# A nanobody against a YtkA-like domain

The target is a YtkA-like domain-containing protein from a Nitrospirota bacterium, and the sequence here may be just one domain of it. The binding site spans several strands and their neighboring loops.

Target sequence: MVRGSELKWLFALVPLFLVLSCAEGGDVMPDCFPDKGSCIKQMGEGRVIFEISPRPVRTMEDLMFTMKLEGMGSDPERILLDLSMPGMEMGENRIILERKNGGFYEGKGIIVRCPSGRRLWRATFWVPGAGETEFLFEVDREK

Starting nanobody: QVQLVESGGGLVQPGRSLRLSCAASGYTGRIIEMAWYRQAPGKQRELVASIVGEDITYYADSVKGRFTISRDNGKNTVYLQMNSLKPEDTAVYYCNVQSGKYWGQGTQVTVSS

Computed backbone of the complex, before any changes:
């Protein structure tokens, strides 16, 4: 039999935790290192391969974002990329990746400099017919 | 909490058209991906069409050229225009958002003489 004291504690923590989830400084870690190579994740039965060029990747510079879909059941003409910073409310920063030869998708964009000095970014890809995936990476300042 | 309400289903003859609507409420901000799935009796639920952003679409091969997915700008409402309906399109149609996280209750579409 479970006593209510642990339930009361858990209930109190849940509301406070939801409020605190708006705060920065959590344990969000990069899982993608664009300066060192491609970033790869499984998606359904296939995989996606994400790159940013030119390297080194810098803020405030013109960048090419590419994705290759391998072994996917979906072959859309366009993929949507959203660039955001974890824990910050930002305006829309969306890039359309257009289909190219060889199953590659690419689109141009800029990663803006955060005045606060934060460098952690999230690239979220929506692949029509296959779902979504994201990569977390850091970007150094220009120059 | 997020709720999805489908409408527009019904009984129609083969070759006719129906338009389904799904309104999402309780979600803050714009939903990026919205989709229609369907499930016929005794079959697995299958993706019919999806829309990402304003106009990036996907269609299952069985419906390409006959069905059109669209959404209302600035609203979290998705539509499915179903033309040239066939008996094989008979199913419960479900609205979905967030790649399967939120589901509607479904609306029945029956294509029969």
């Amino acid at each position: 039999m479970v006593r209510g004291s642990e339930l009361k504690w858990l209930f109190a923590l849940v509301p406070l935790f939801l409020v605190l989830s708006c705060a920065e400084g959590g344990d969000v870690m990069p899982d993608c290192f664009p300066d060192k190579g491609s970033c790869i994740k499984q998606m359904g039965e296939g995989r996606v391969i994400f790159e940013i060029s030119p390297r080194p990747v810098r803020t405030m510079e013109d960048l090419m974002f590419t994705m290759k879909l391998e072994g996917m059941g979906s072959d859309p003409e366009r993929i949507l990329l959203d660039l955001s910073m974890p824990g910050m409310e930002m305006g829309e920063n969306r890039i359309i990746l257009e289909r190219k030869n060889g199953g590659f998708y690419e689109g141009k964009g800029i990663i803006v400099r955060c005045p606060s000095g934060r460098r952690l970014w999230r690239a979220t890809f929506w692949v029509p017919g296959a779902g979504e995936t994201e990569f977390l990476f850091e970007v150094d300042r220009e120059k | 909490q997020v709720q999805l309400v489908e409408s527009g289903g019904g009984l129609v003859q083969p070759g006719r058209s129906l338009r389904l609507s799904c309104a999402a409420s309780g979600y803050t901000g714009r939903i990026i991906e919205m989709a229609w799935y369907r499930q016929a009796p005794g079959k697995q639920r299958e993706l019919v069409a999806s829309i990402v952003g304003e106009d990036i679409t996907y269609y299952a091969d069985s419906v390409k050229g006959r069905f059109t997915i669209s959404r209302d700008n600035g609203k979290n409402t998705v539509y499915l225009q179903m033309n040239s309906l066939k008996p094989e399109d008979t199913a419960v149609y479900y609205c979905n958002v967030q790649s399967g996280k939120y589901w509607g209750q479904g609306t029945q579409v029956t294509v029969s003489s």

Every structure and effect on binding described here comes from computation, not experiment. Numbering is sequential along each chain and follows no antibody scheme. Target residues are labeled as such, and all others belong to the nanobody. Each variant is compared with its parent, the best design so far.

At the start, I32 and E33, in the first binding loop (CDR1), rest against target W126, while R30 lies near the like-charged target R94. In CDR2, V52 touches target L80, W126 and P128, I56 meets target R78 and P128, and Y58 covers target P128 and G129. S50 hydrogen-bonds to the backbone of target G129, and D55 holds target R78 through a salt bridge and a backbone hydrogen bond.

## Around target W126 and the adjoining loop

Basically, S50->R/I56->L/Y58->G/S99->Y pushes predicted binding downward. A long arginine replaces the hydrogen-bonding S50, the Y58 ring disappears, and I56 changes its branching. In CDR3, a bulky tyrosine replaces a serine that only grazes target G131 and E132. The variant cannot be placed reliably on the target, so its contacts are unknown and no single substitution can be blamed.

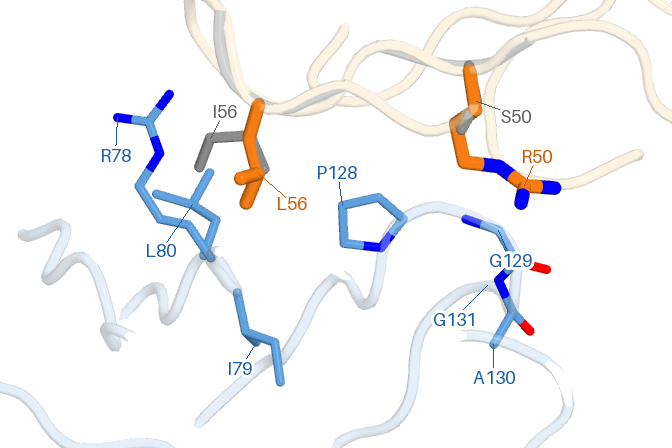
I56->L and S50->R are laid onto the parent's pose near target R78, P128 and G129, with old side chains gray, new ones orange and target residues blue. Only one of the repeated predictions is pictured each time, with dashes for its possible hydrogen bonds; the text counts only contacts that most of the models share.

As a result of E33->Y/G53->W/Y58->R/Q98->K, predicted affinity decreases. This variant alters the side chains resting on target W126, P128 and G129, while G53 and Q98 have no stable contacts to lose. Added bulk or positive charge may be responsible, but the binding geometry is too uncertain to tell.

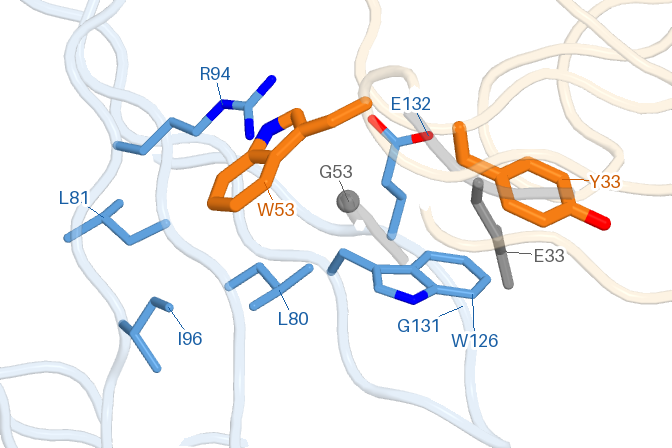
G53->W and E33->Y are shown with target L80, R94 and W126.

Next to the parent, the I32->V/E33->L/I56->Q/Y58->S variant is expected to bind far worse. Both CDR1 residues on target W126 change, and two residues covering target P128 become more polar. No dependable pose emerges, so poorer nonpolar packing is only a plausible cause.

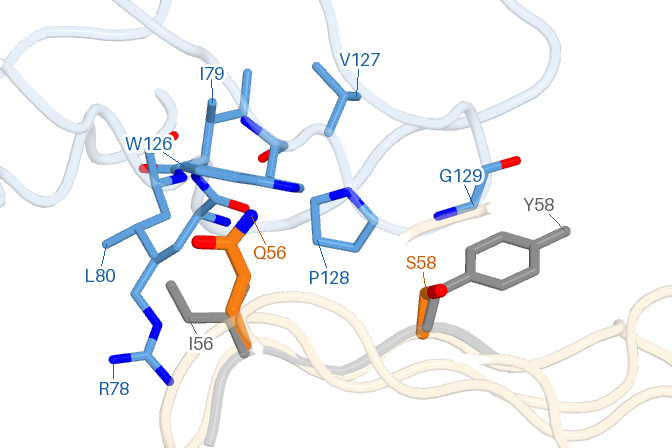
I56->Q and Y58->S are laid onto the parent's pose beside target R78, P128 and G129.

Relative to the parent, I32->T is predicted to bind better. Threonine is branched like isoleucine and still rests on target W126, but it also carries a hydroxyl and gains a hydrogen bond to target R94. Adding a polar contact while keeping the packing likely explains the gain in this setting. T32 is carried forward.

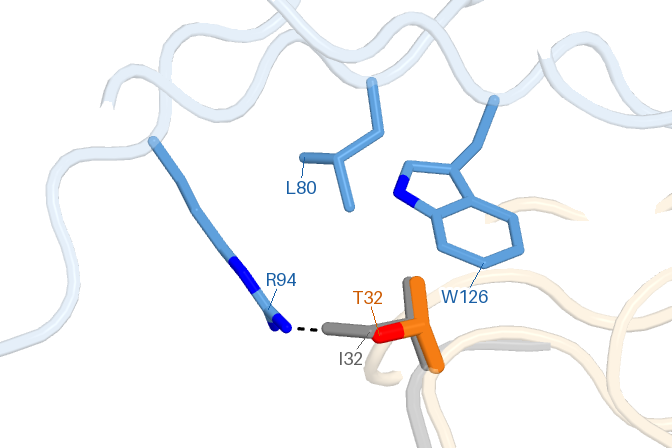
I32->T is shown with target L80, R94 and W126.

## CDR2 and the surface around target R78

Basically, V52->M/D55->Y/I56->E/Q98->M pushes computed binding sharply downward. It removes the acid paired with target R78, replaces the compact valine among target L80, W126 and P128, and puts a charge where I56 offers a nonpolar surface. Q98 only brushes target W126. The CDR2 changes are thus the likelier culprits, though there is no trustworthy pose to confirm it.

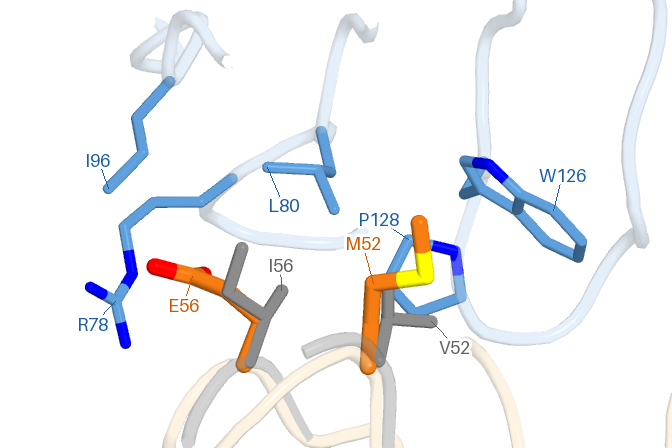
V52->M and I56->E are laid onto the parent's pose near target R78, L80, W126 and P128.

As a result of Y58->G alone, modelled affinity decreases. In this parent the tyrosine lies against target S74, P128 and G129. Glycine has no side chain to fill that space, and the variant finds no reliable placement. With these neighbors, the ring appears useful.

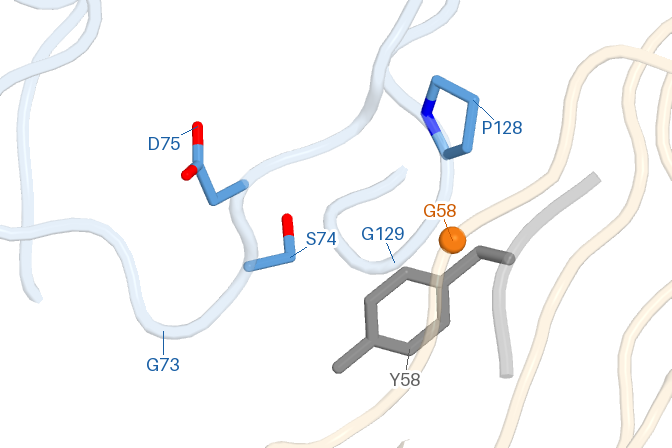
Y58->G is shown with target S74, P128 and G129.

Next to the parent, the G53->L/I56->L/Y59->T variant is predicted to bind about equally well. L53 sits against target L80, which the glycine hardly reaches. L56 keeps target R78 but trades target P128 for target I79 and L80, and position 59 makes no lasting contact either way. The hydrogen bond from T32 to target R94 is lost, perhaps offsetting the new packing. The parent stays.

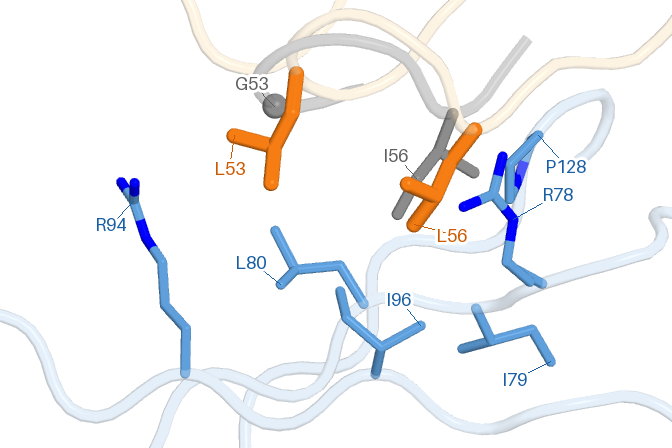
I56->L and G53->L are shown with target R78, I79, L80 and P128.

Relative to the parent, G53->L/I56->L/Y58->G/Y59->T is expected to bind far better. Both leucines meet target L80, and L56 retains target R78. G58 merely skims the surface that tyrosine covered, but T59 now makes a backbone hydrogen bond to target S74. In the framework, L47 gains target A130, and D61 settles against target G73 with a backbone-to-backbone hydrogen bond.

Compare the two preceding variants: Y58->G hurts alone and the other three substitutions are neutral together, yet the combination wins. Removing the ring plausibly lets the nanobody backbone approach the target loop, provided the accompanying changes support that arrangement. All four are carried forward.

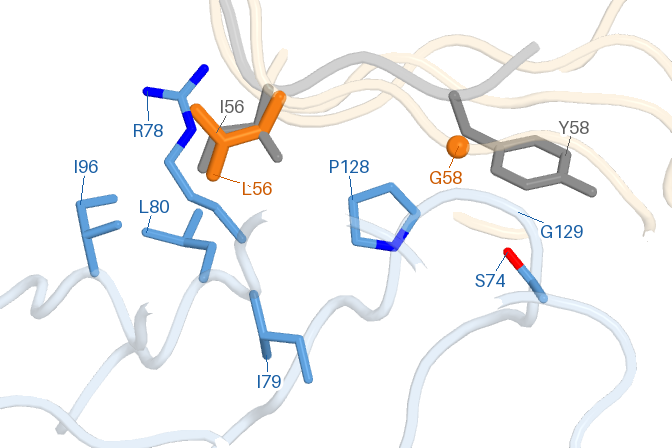
I56->L and Y58->G are shown with target S74, R78, L80 and P128.

Basically, T32->I/V52->I/L56->Q/G58->K drives predicted binding far down. The variant drops the hydroxyl near target R94, enlarges the central valine, makes a contact with target L80 polar, and puts a long side chain at 58. Crowding and lost packing are both possible, but its position on the target is unresolved.

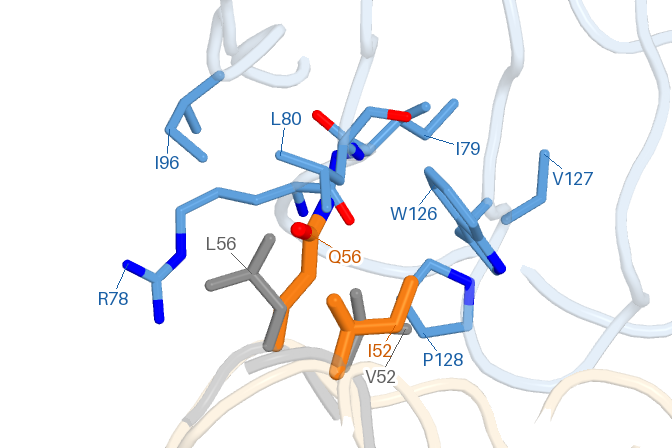
L56->Q and V52->I are laid onto the parent's pose near target R78, L80 and W126.

As a result of L53->A/D55->Y/G58->F, computed affinity decreases steeply. A53 scarcely reaches target L80. Y55 leans on target I96 and gives up both the salt bridge and the hydrogen bond to target R78. F58 restores ring packing against target P128 and G129, but T59 loses its bond to target S74 and L47 loses target A130. R30 does move clear of target R94, evidently too little to compensate. The pattern fits a ring at 58 obstructing close approach, although that effect is not isolated.

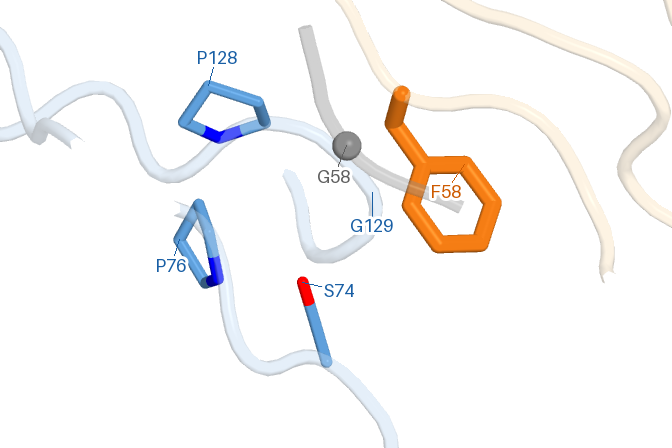
G58->F is shown with target S74, P76, P128 and G129.

Next to the parent, the S50->N/L53->I/D55->R/S99->G variant is modelled to bind far worse. Arginine at 55 would put a positive charge beside target R78 in place of a salt bridge. The other changes affect residues touching target G129, L80 and E132. Charge reversal is a natural suspect, but no credible pose is available to test the idea.

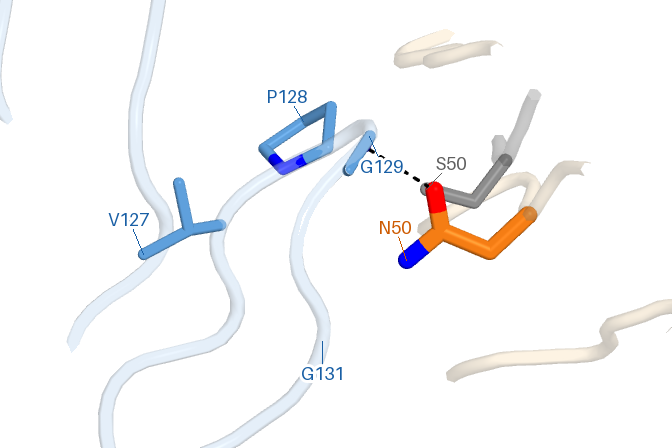
S50->N is shown with target P128, G129 and G131.

## The CDR1 and CDR3 flanks, alongside CDR2

Relative to the parent, E33->V is predicted to bind about the same. Valine lies against target W126 as glutamate does, suggesting that this contact depends on carbon surface more than charge. E33 stays.

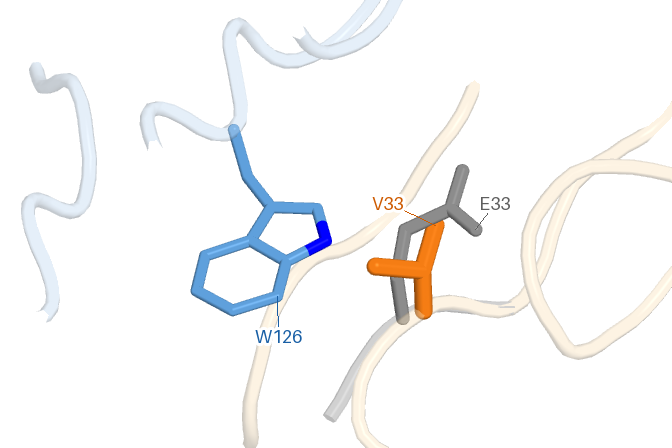
E33->V is shown with target W126.

Basically, R30->L moves expected binding almost nowhere. It removes the positive charge near target R94, and leucine finds no steady partner. The apparent repulsion may cost little, as can happen when water screens flexible charged side chains. R30 is kept.

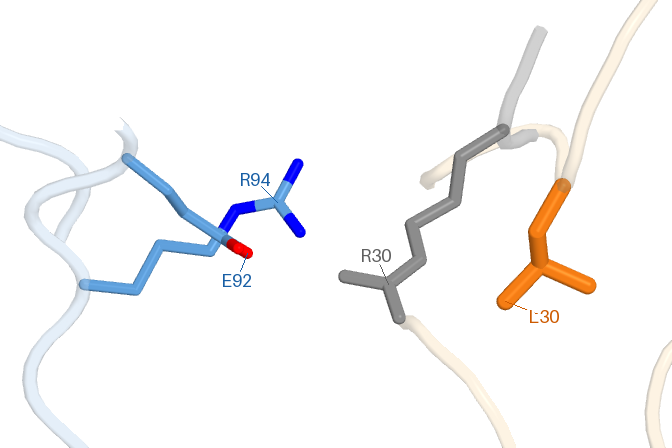
R30->L is shown with target E92 and R94.

As a result of T32->I/T59->V/G100->K, predicted affinity increases. I32 keeps target W126 but forfeits the hydrogen bond to target R94, so that bond is dispensable here. V59 preserves the backbone bond to target S74, K100 has no consistent contact, and R30 no longer sits close to target R94. These contacts do not clearly explain the gain, and no substitution earns individual credit. All three are carried forward.

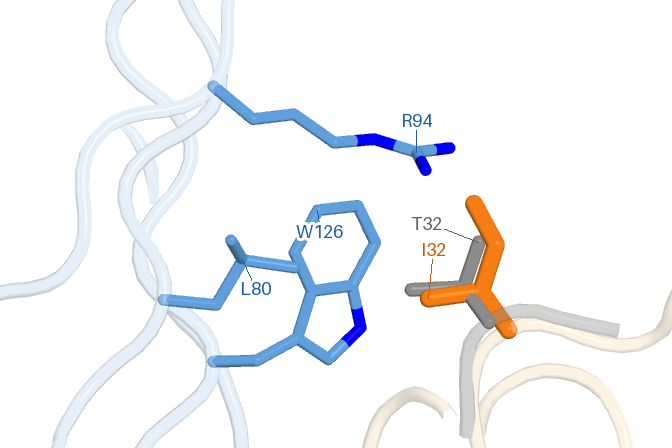
T32->I is shown with target L80, R94 and W126.

Next to the parent, the I32->V/S50->T/G58->R/S99->N variant is expected to bind far worse. It shortens the side chain on target W126, replaces the serines hydrogen-bonded to target G129 and E132, and introduces arginine at 58. The larger residues may not fit, but the complex is too uncertain to show this, and the parent stands.

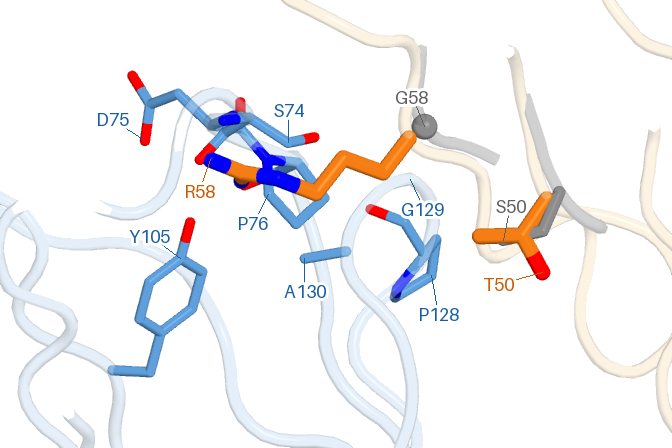
G58->R and S50->T are laid onto the parent's pose near target S74, P76, P128 and G129.

## The whole interface

The best design is the T32->I/T59->V/G100->K variant, predicted to bind far better than the start. Position 32 has returned to isoleucine, so the net change is G53->L/I56->L/Y58->G/Y59->V/G100->K. Its interface is confidently modelled, although K64 lies near the like-charged target R99.

Final sequence: QVQLVESGGGLVQPGRSLRLSCAASGYTGRIIEMAWYRQAPGKQRELVASIVLEDLTGVADSVKGRFTISRDNGKNTVYLQMNSLKPEDTAVYYCNVQSKKYWGQGTQVTVSS

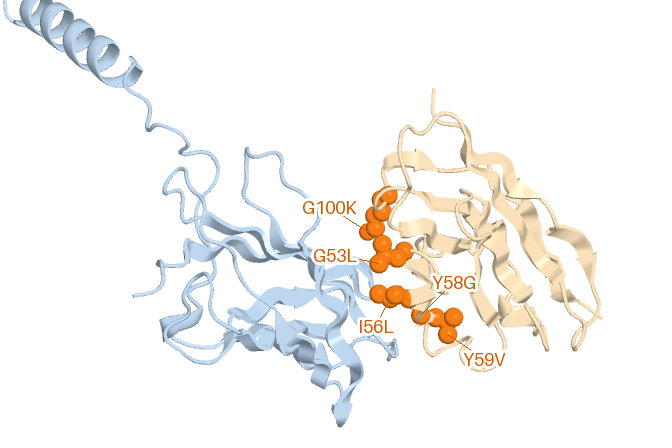
The final complex shows the target in pale blue and the nanobody in pale orange, with side chains that differ from the start as orange spheres.

The predictions favor a binder led by CDR2, with a compact V52 among target L80, W126 and P128, and leucines at 53 and 56 over target L80. Around this nonpolar center, they favor an acid at 55 for target R78 and small hydrogen-bonding residues at 50 and 99 for target G129 and E132. These preferences are inferred from contacts and grouped substitutions.

Glycine is favored at 58 only alongside the changes at 53, 56 and 59, where positions 59 and 61 make backbone hydrogen bonds to target S74 and G73. Target W126 accepts isoleucine or threonine at 32, depending on context, and glutamate or valine at 33. The predictions argue against combinations that remove the acid at 55, make 56 polar, enlarge 50 or 52, or restore bulk at 58 once those backbone contacts have formed.